Biochemist: The target, a spore coat protein, has a lone phenylalanine on the helical surface where our nanobody is modelled.

Target: MNQLTIRELTMMEDELRAEQITGKTLNWCASQCQDTSTRELLEQMAEQHQLRIAELSQYFNRTNHVQ

Starting nanobody: QVQLVESGGGLVQAGDSLRLSCAASGLISSINVMGWFRQAPGREREFVASITRSGRTSYGTDSVKGRFAISRDNAKNTMYLQMNSLKPEDTAVYYCAALNVNSPRPGYMYWGQGTQVTVSS

Structural biologist: The nanobody's CDR3 lies against that residue, F60, while its CDR2 meets the target's E47 and L51. Numbering is sequential along each chain. All structures and binding effects here are computed and would need experimental confirmation.

Biochemist: Is there any binding penalty from N32T with T52L?

Structural biologist: None; the prediction is a bonus, and this becomes the working design. In CDR2, T52 hydrogen-bonds to the target's E47 and touches L51, whereas leucine rests against both, plus Q50. CDR1 position 32 loses a faint contact. Added nonpolar surface may help, but neither edit is tested alone.

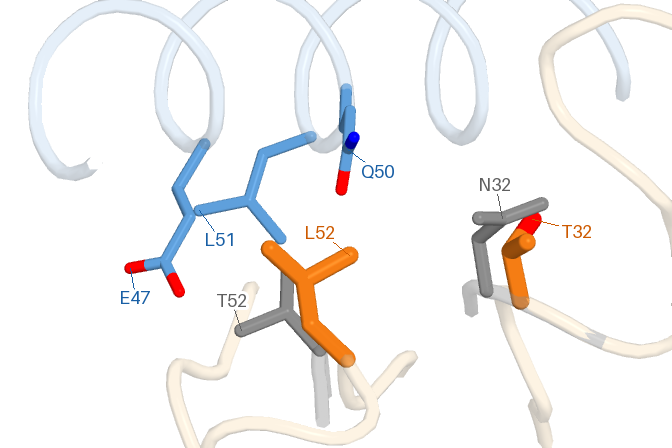
T52L and N32T near the target's E47, Q50 and L51, with old side chains gray, new ones orange and target residues blue. Only one of the repeated predictions is pictured each time, with dashes for its possible hydrogen bonds; the text counts only contacts that most of the models share.

Biochemist: How would you classify T57L?

Structural biologist: Neutral for predicted affinity, so it is not kept. Either side chain at this CDR2 position only grazes the target's L51.

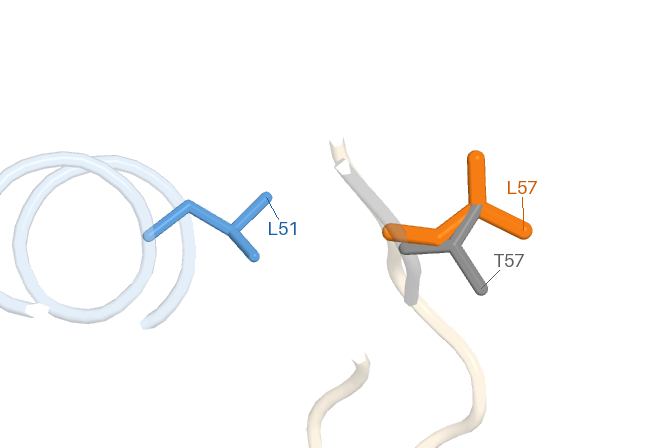
T57L beside the target's L51.

Biochemist: Are S54D, V101T and Y108Q together likely to make the binder stickier?

Structural biologist: No, it is predicted to be far less sticky, with no reliable pose. The binder's S54 normally hydrogen-bonds to the target's E47, which could repel aspartate. In CDR3, V101 nestles against the target's Q50 and I53, and Y108 covers A54, S57 and Q58. Any of the edits could be responsible.

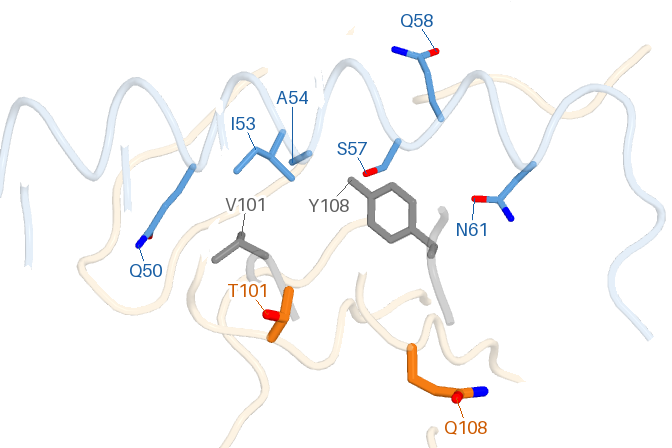
Y108Q and V101T laid onto the earlier pose, by the target's Q50, I53, A54, S57, Q58 and N61.

Biochemist: Does P106G improve, impair or maintain binding?

Structural biologist: It likely impairs it severely; the mutant finds no convincing placement. This CDR3 proline sits against the target's F60, and glycine presumably removes that nonpolar contact while loosening the loop.

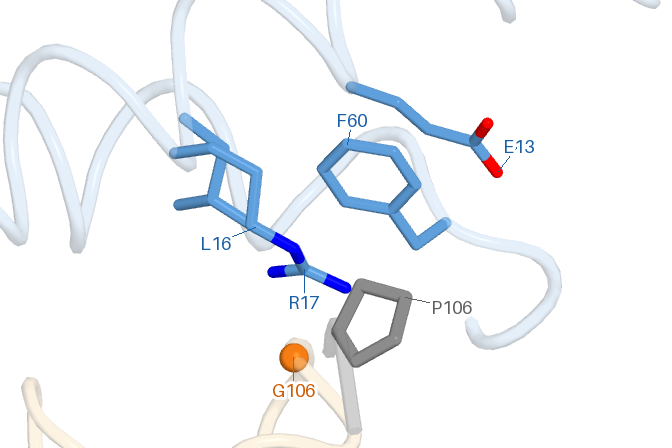
P106G near the target's E13, L16, R17 and F60.

Biochemist: With L99D and Y108T, is binding tighter or looser than in the working design?

Structural biologist: Far looser in the prediction, with no dependable pose. L99, in CDR3, only brushes the target's A54 and S57, but a charge there may be costly to bury. Threonine also lacks the reach of Y108, which hydrogen-bonds to the backbone of the target's A54. The effects cannot be separated.

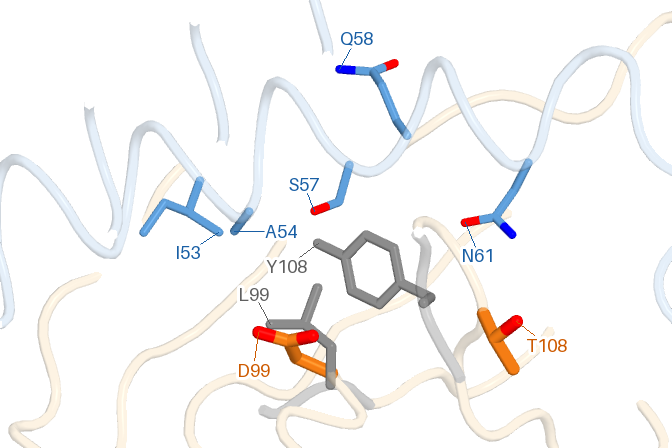
Y108T and L99D laid onto the earlier pose, by the target's I53, A54, S57, Q58 and N61.

Biochemist: Does V33Y carry a penalty?

Structural biologist: Yes, a large predicted one, and no trustworthy complex emerges. This CDR1 valine meets the target's small A54, where there is probably no room for an aromatic ring.

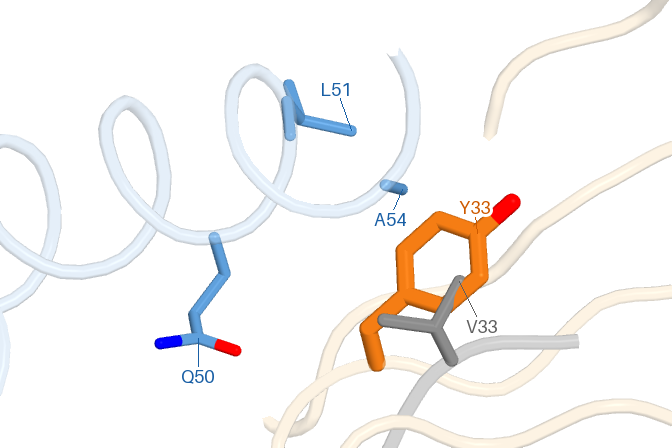
V33Y near the target's Q50, L51 and A54.

Biochemist: Is S50V affinity-enhancing, affinity-reducing or neutral?

Structural biologist: Affinity-enhancing, as modelled, and it joins the working design. The CDR2 serine hardly reaches the target's L51 and A54, while valine settles against A54. A compact nonpolar group seems to suit that alanine's methyl better than a hydroxyl does.

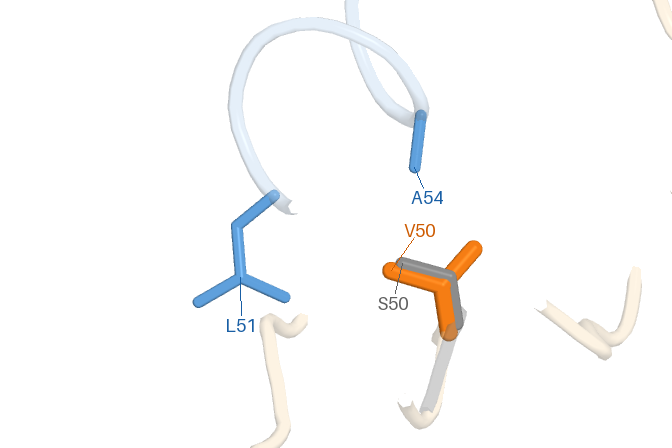
S50V beside the target's L51 and A54.

Biochemist: Would P106Q make it stickier?

Structural biologist: No, likely much less sticky. Glutamine merely skims the target's F60 and N61. Despite some new contacts elsewhere, the binder's V101 loses its backbone hydrogen bond to the target's Q20 and its contact with Q50. A polar side chain seems a poor partner for F60.

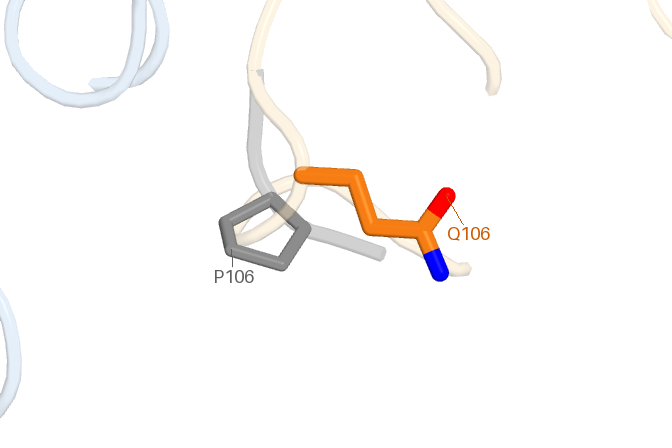
P106Q, with the old binder laid onto the new pose and no target residue close enough to draw.

Biochemist: What is your estimate for S103G?

Structural biologist: It likely impairs binding greatly. The backbone of this CDR3 serine hydrogen-bonds to the target's R17 and Q20, and glycine keeps only Q20. The loop gains other contacts, but its P106 leaves the target's F60, and its Y108 loses both the hydrogen bond to A54 and the contact with S57. Glycine's flexibility may let the loop rearrange.

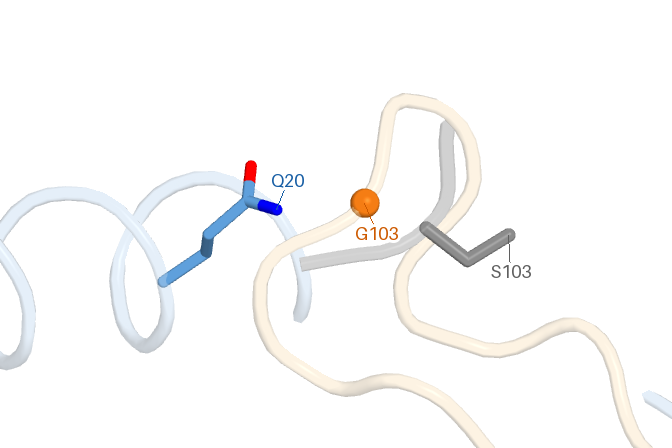
S103G beside the target's Q20.

Biochemist: Does S103D bind more tightly or more loosely?

Structural biologist: Neither; it is expected to bind about as well, and serine stays. Aspartate also keeps only the bond to the target's Q20, so losing R17 is unlikely to explain the glycine result alone. Here the rest of CDR3 holds its contacts.

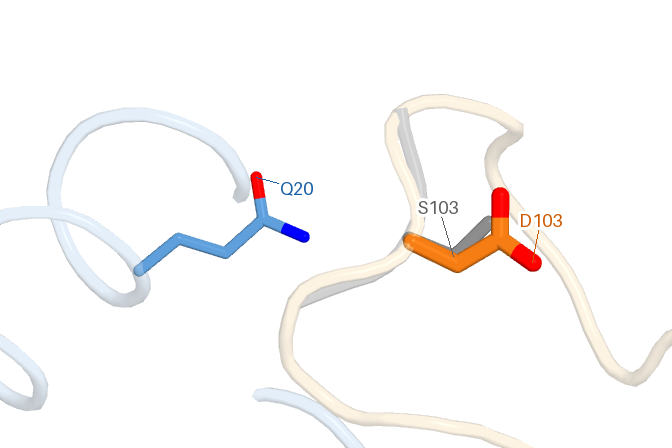
S103D beside the target's Q20.

Biochemist: Any penalty from P104V?

Structural biologist: None predicted, and no bonus either, so proline stays. This CDR3 position hydrogen-bonds to the target's R17 through its backbone, which valine does too.

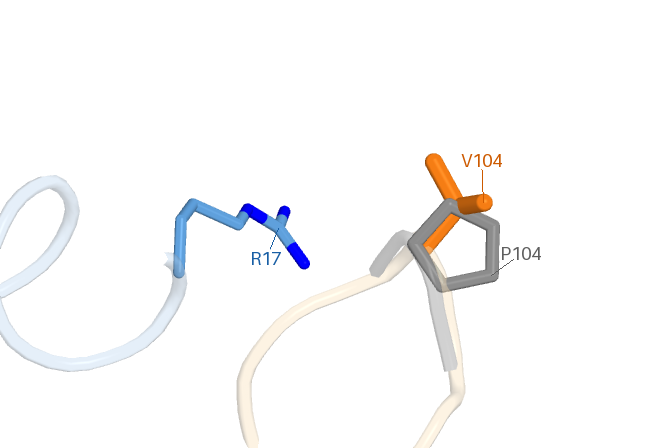
P104V beside the target's R17.

Biochemist: Which class does S54N fall into?

Structural biologist: Affinity-reducing, by prediction. Asparagine keeps this CDR2 position's hydrogen bond to the target's E47 and even adds packing against it, so the contacts do not explain the loss.

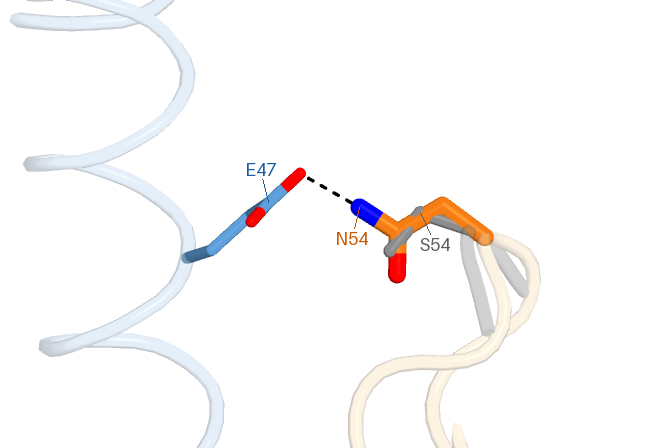
S54N beside the target's E47.

Biochemist: Are L99F and P106T likely to add stickiness?

Structural biologist: No, a steep drop is predicted, and the pose becomes uncertain. Phenylalanine might crowd the target's A54 and S57, which leucine only brushes, and threonine brings a hydroxyl to the spot facing F60. Either could be the cause.

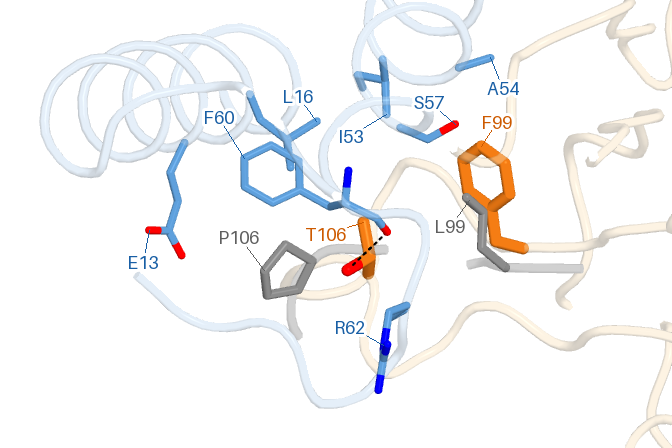
P106T and L99F near the target's E13, L16, I53, A54, S57, F60 and R62.

Biochemist: Would L52W improve, impair or maintain binding?

Structural biologist: It likely impairs it badly, leaving no credible pose. Leucine fits against the target's E47, Q50 and L51, and tryptophan is probably too large for that space.

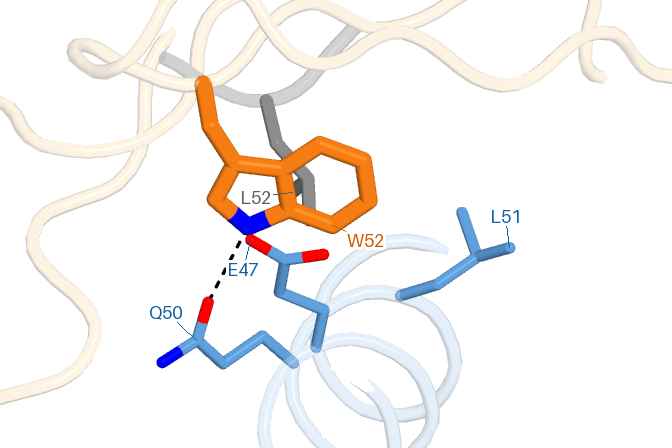
L52W near the target's E47, Q50 and L51.

Biochemist: Do T57W, N102D and P106L together give tighter or looser binding?

Structural biologist: Tighter than the working design, as computed, and all three are carried forward. Leucine keeps proline's contact with the target's F60 and also reaches E13. In CDR3, D102 lies against the target's K24 as asparagine does, now with a complementary charge, though no salt bridge appears. W57 still only grazes the target's L51, and the binder's S58 loses a hydrogen bond to E55. No edit can take sole credit, but position 106 evidently need not be proline.

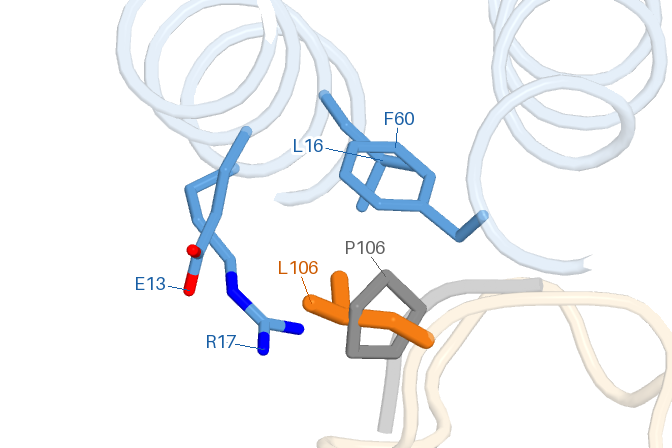
P106L near the target's E13, L16, R17 and F60.

Biochemist: Is there a penalty for V101I with Y108L?

Structural biologist: Yes, a heavy one is predicted, with no settled pose, so both are dropped. Isoleucine adds bulk where valine meets the target's Q50 and I53. Leucine lacks tyrosine's broad ring and the hydroxyl for bonding to the target's A54 backbone. Their shares of the loss are unknown.

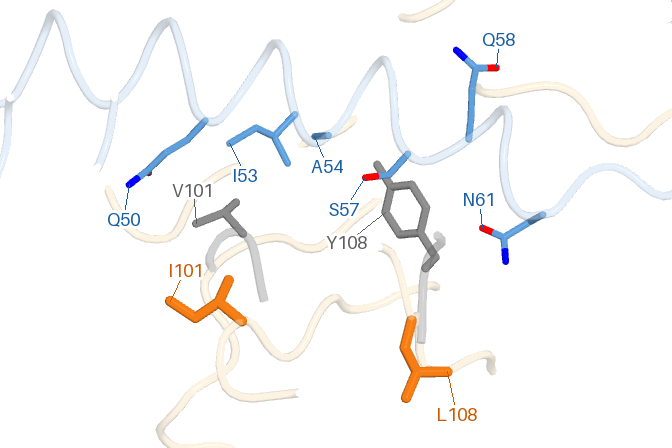
V101I and Y108L laid onto the earlier pose, by the target's Q50, I53, A54, S57, Q58 and N61.

Biochemist: Which design comes out best overall?

Structural biologist: The one carrying N32T, S50V, T52L, T57W, N102D and P106L. It is predicted to bind far better than the start, with a confidently modelled interface.

Final nanobody: QVQLVESGGGLVQAGDSLRLSCAASGLISSITVMGWFRQAPGREREFVAVILRSGRWSYGTDSVKGRFAISRDNAKNTMYLQMNSLKPEDTAVYYCAALNVDSPRLGYMYWGQGTQVTVSS

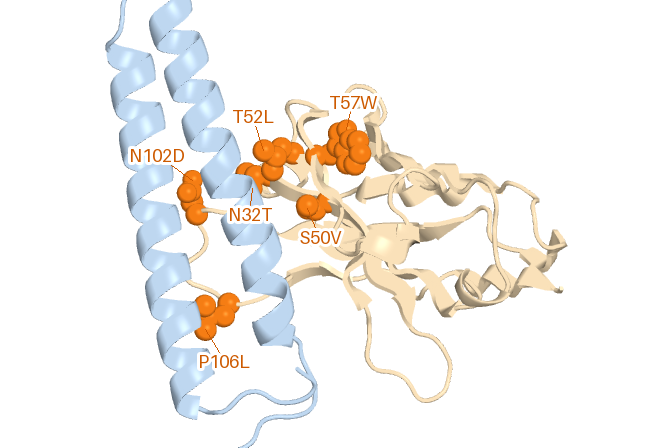
The final complex, with the target pale blue, the binder pale orange and side chains that differ from the start as orange spheres.

Biochemist: So what does this target want from a binder?

Structural biologist: The predictions favor modestly sized nonpolar side chains along its helix: the binder's V33 and V50 against A54, L52 against E47, Q50 and L51, and V101 against Q50 and I53. The target's F60 is best served by leucine or proline at binder position 106. They also favor keeping the binder's Y108, although it is never replaced alone.

Polar contacts surround this core. The CDR3 backbone bonds to the target's R17, Q20 and N61, and the binder's S54 and R56 engage E47. From the framework, F37, F47 and W111 lean on the target's Q58 or N61, and E44 forms a salt bridge with its R62.

Binder positions 57 and 104 tolerate the changes tried. The predictions argue against large aromatics at 33 or 52, asparagine at 54, glycine at 103 or 106, and a polar side chain facing the target's F60.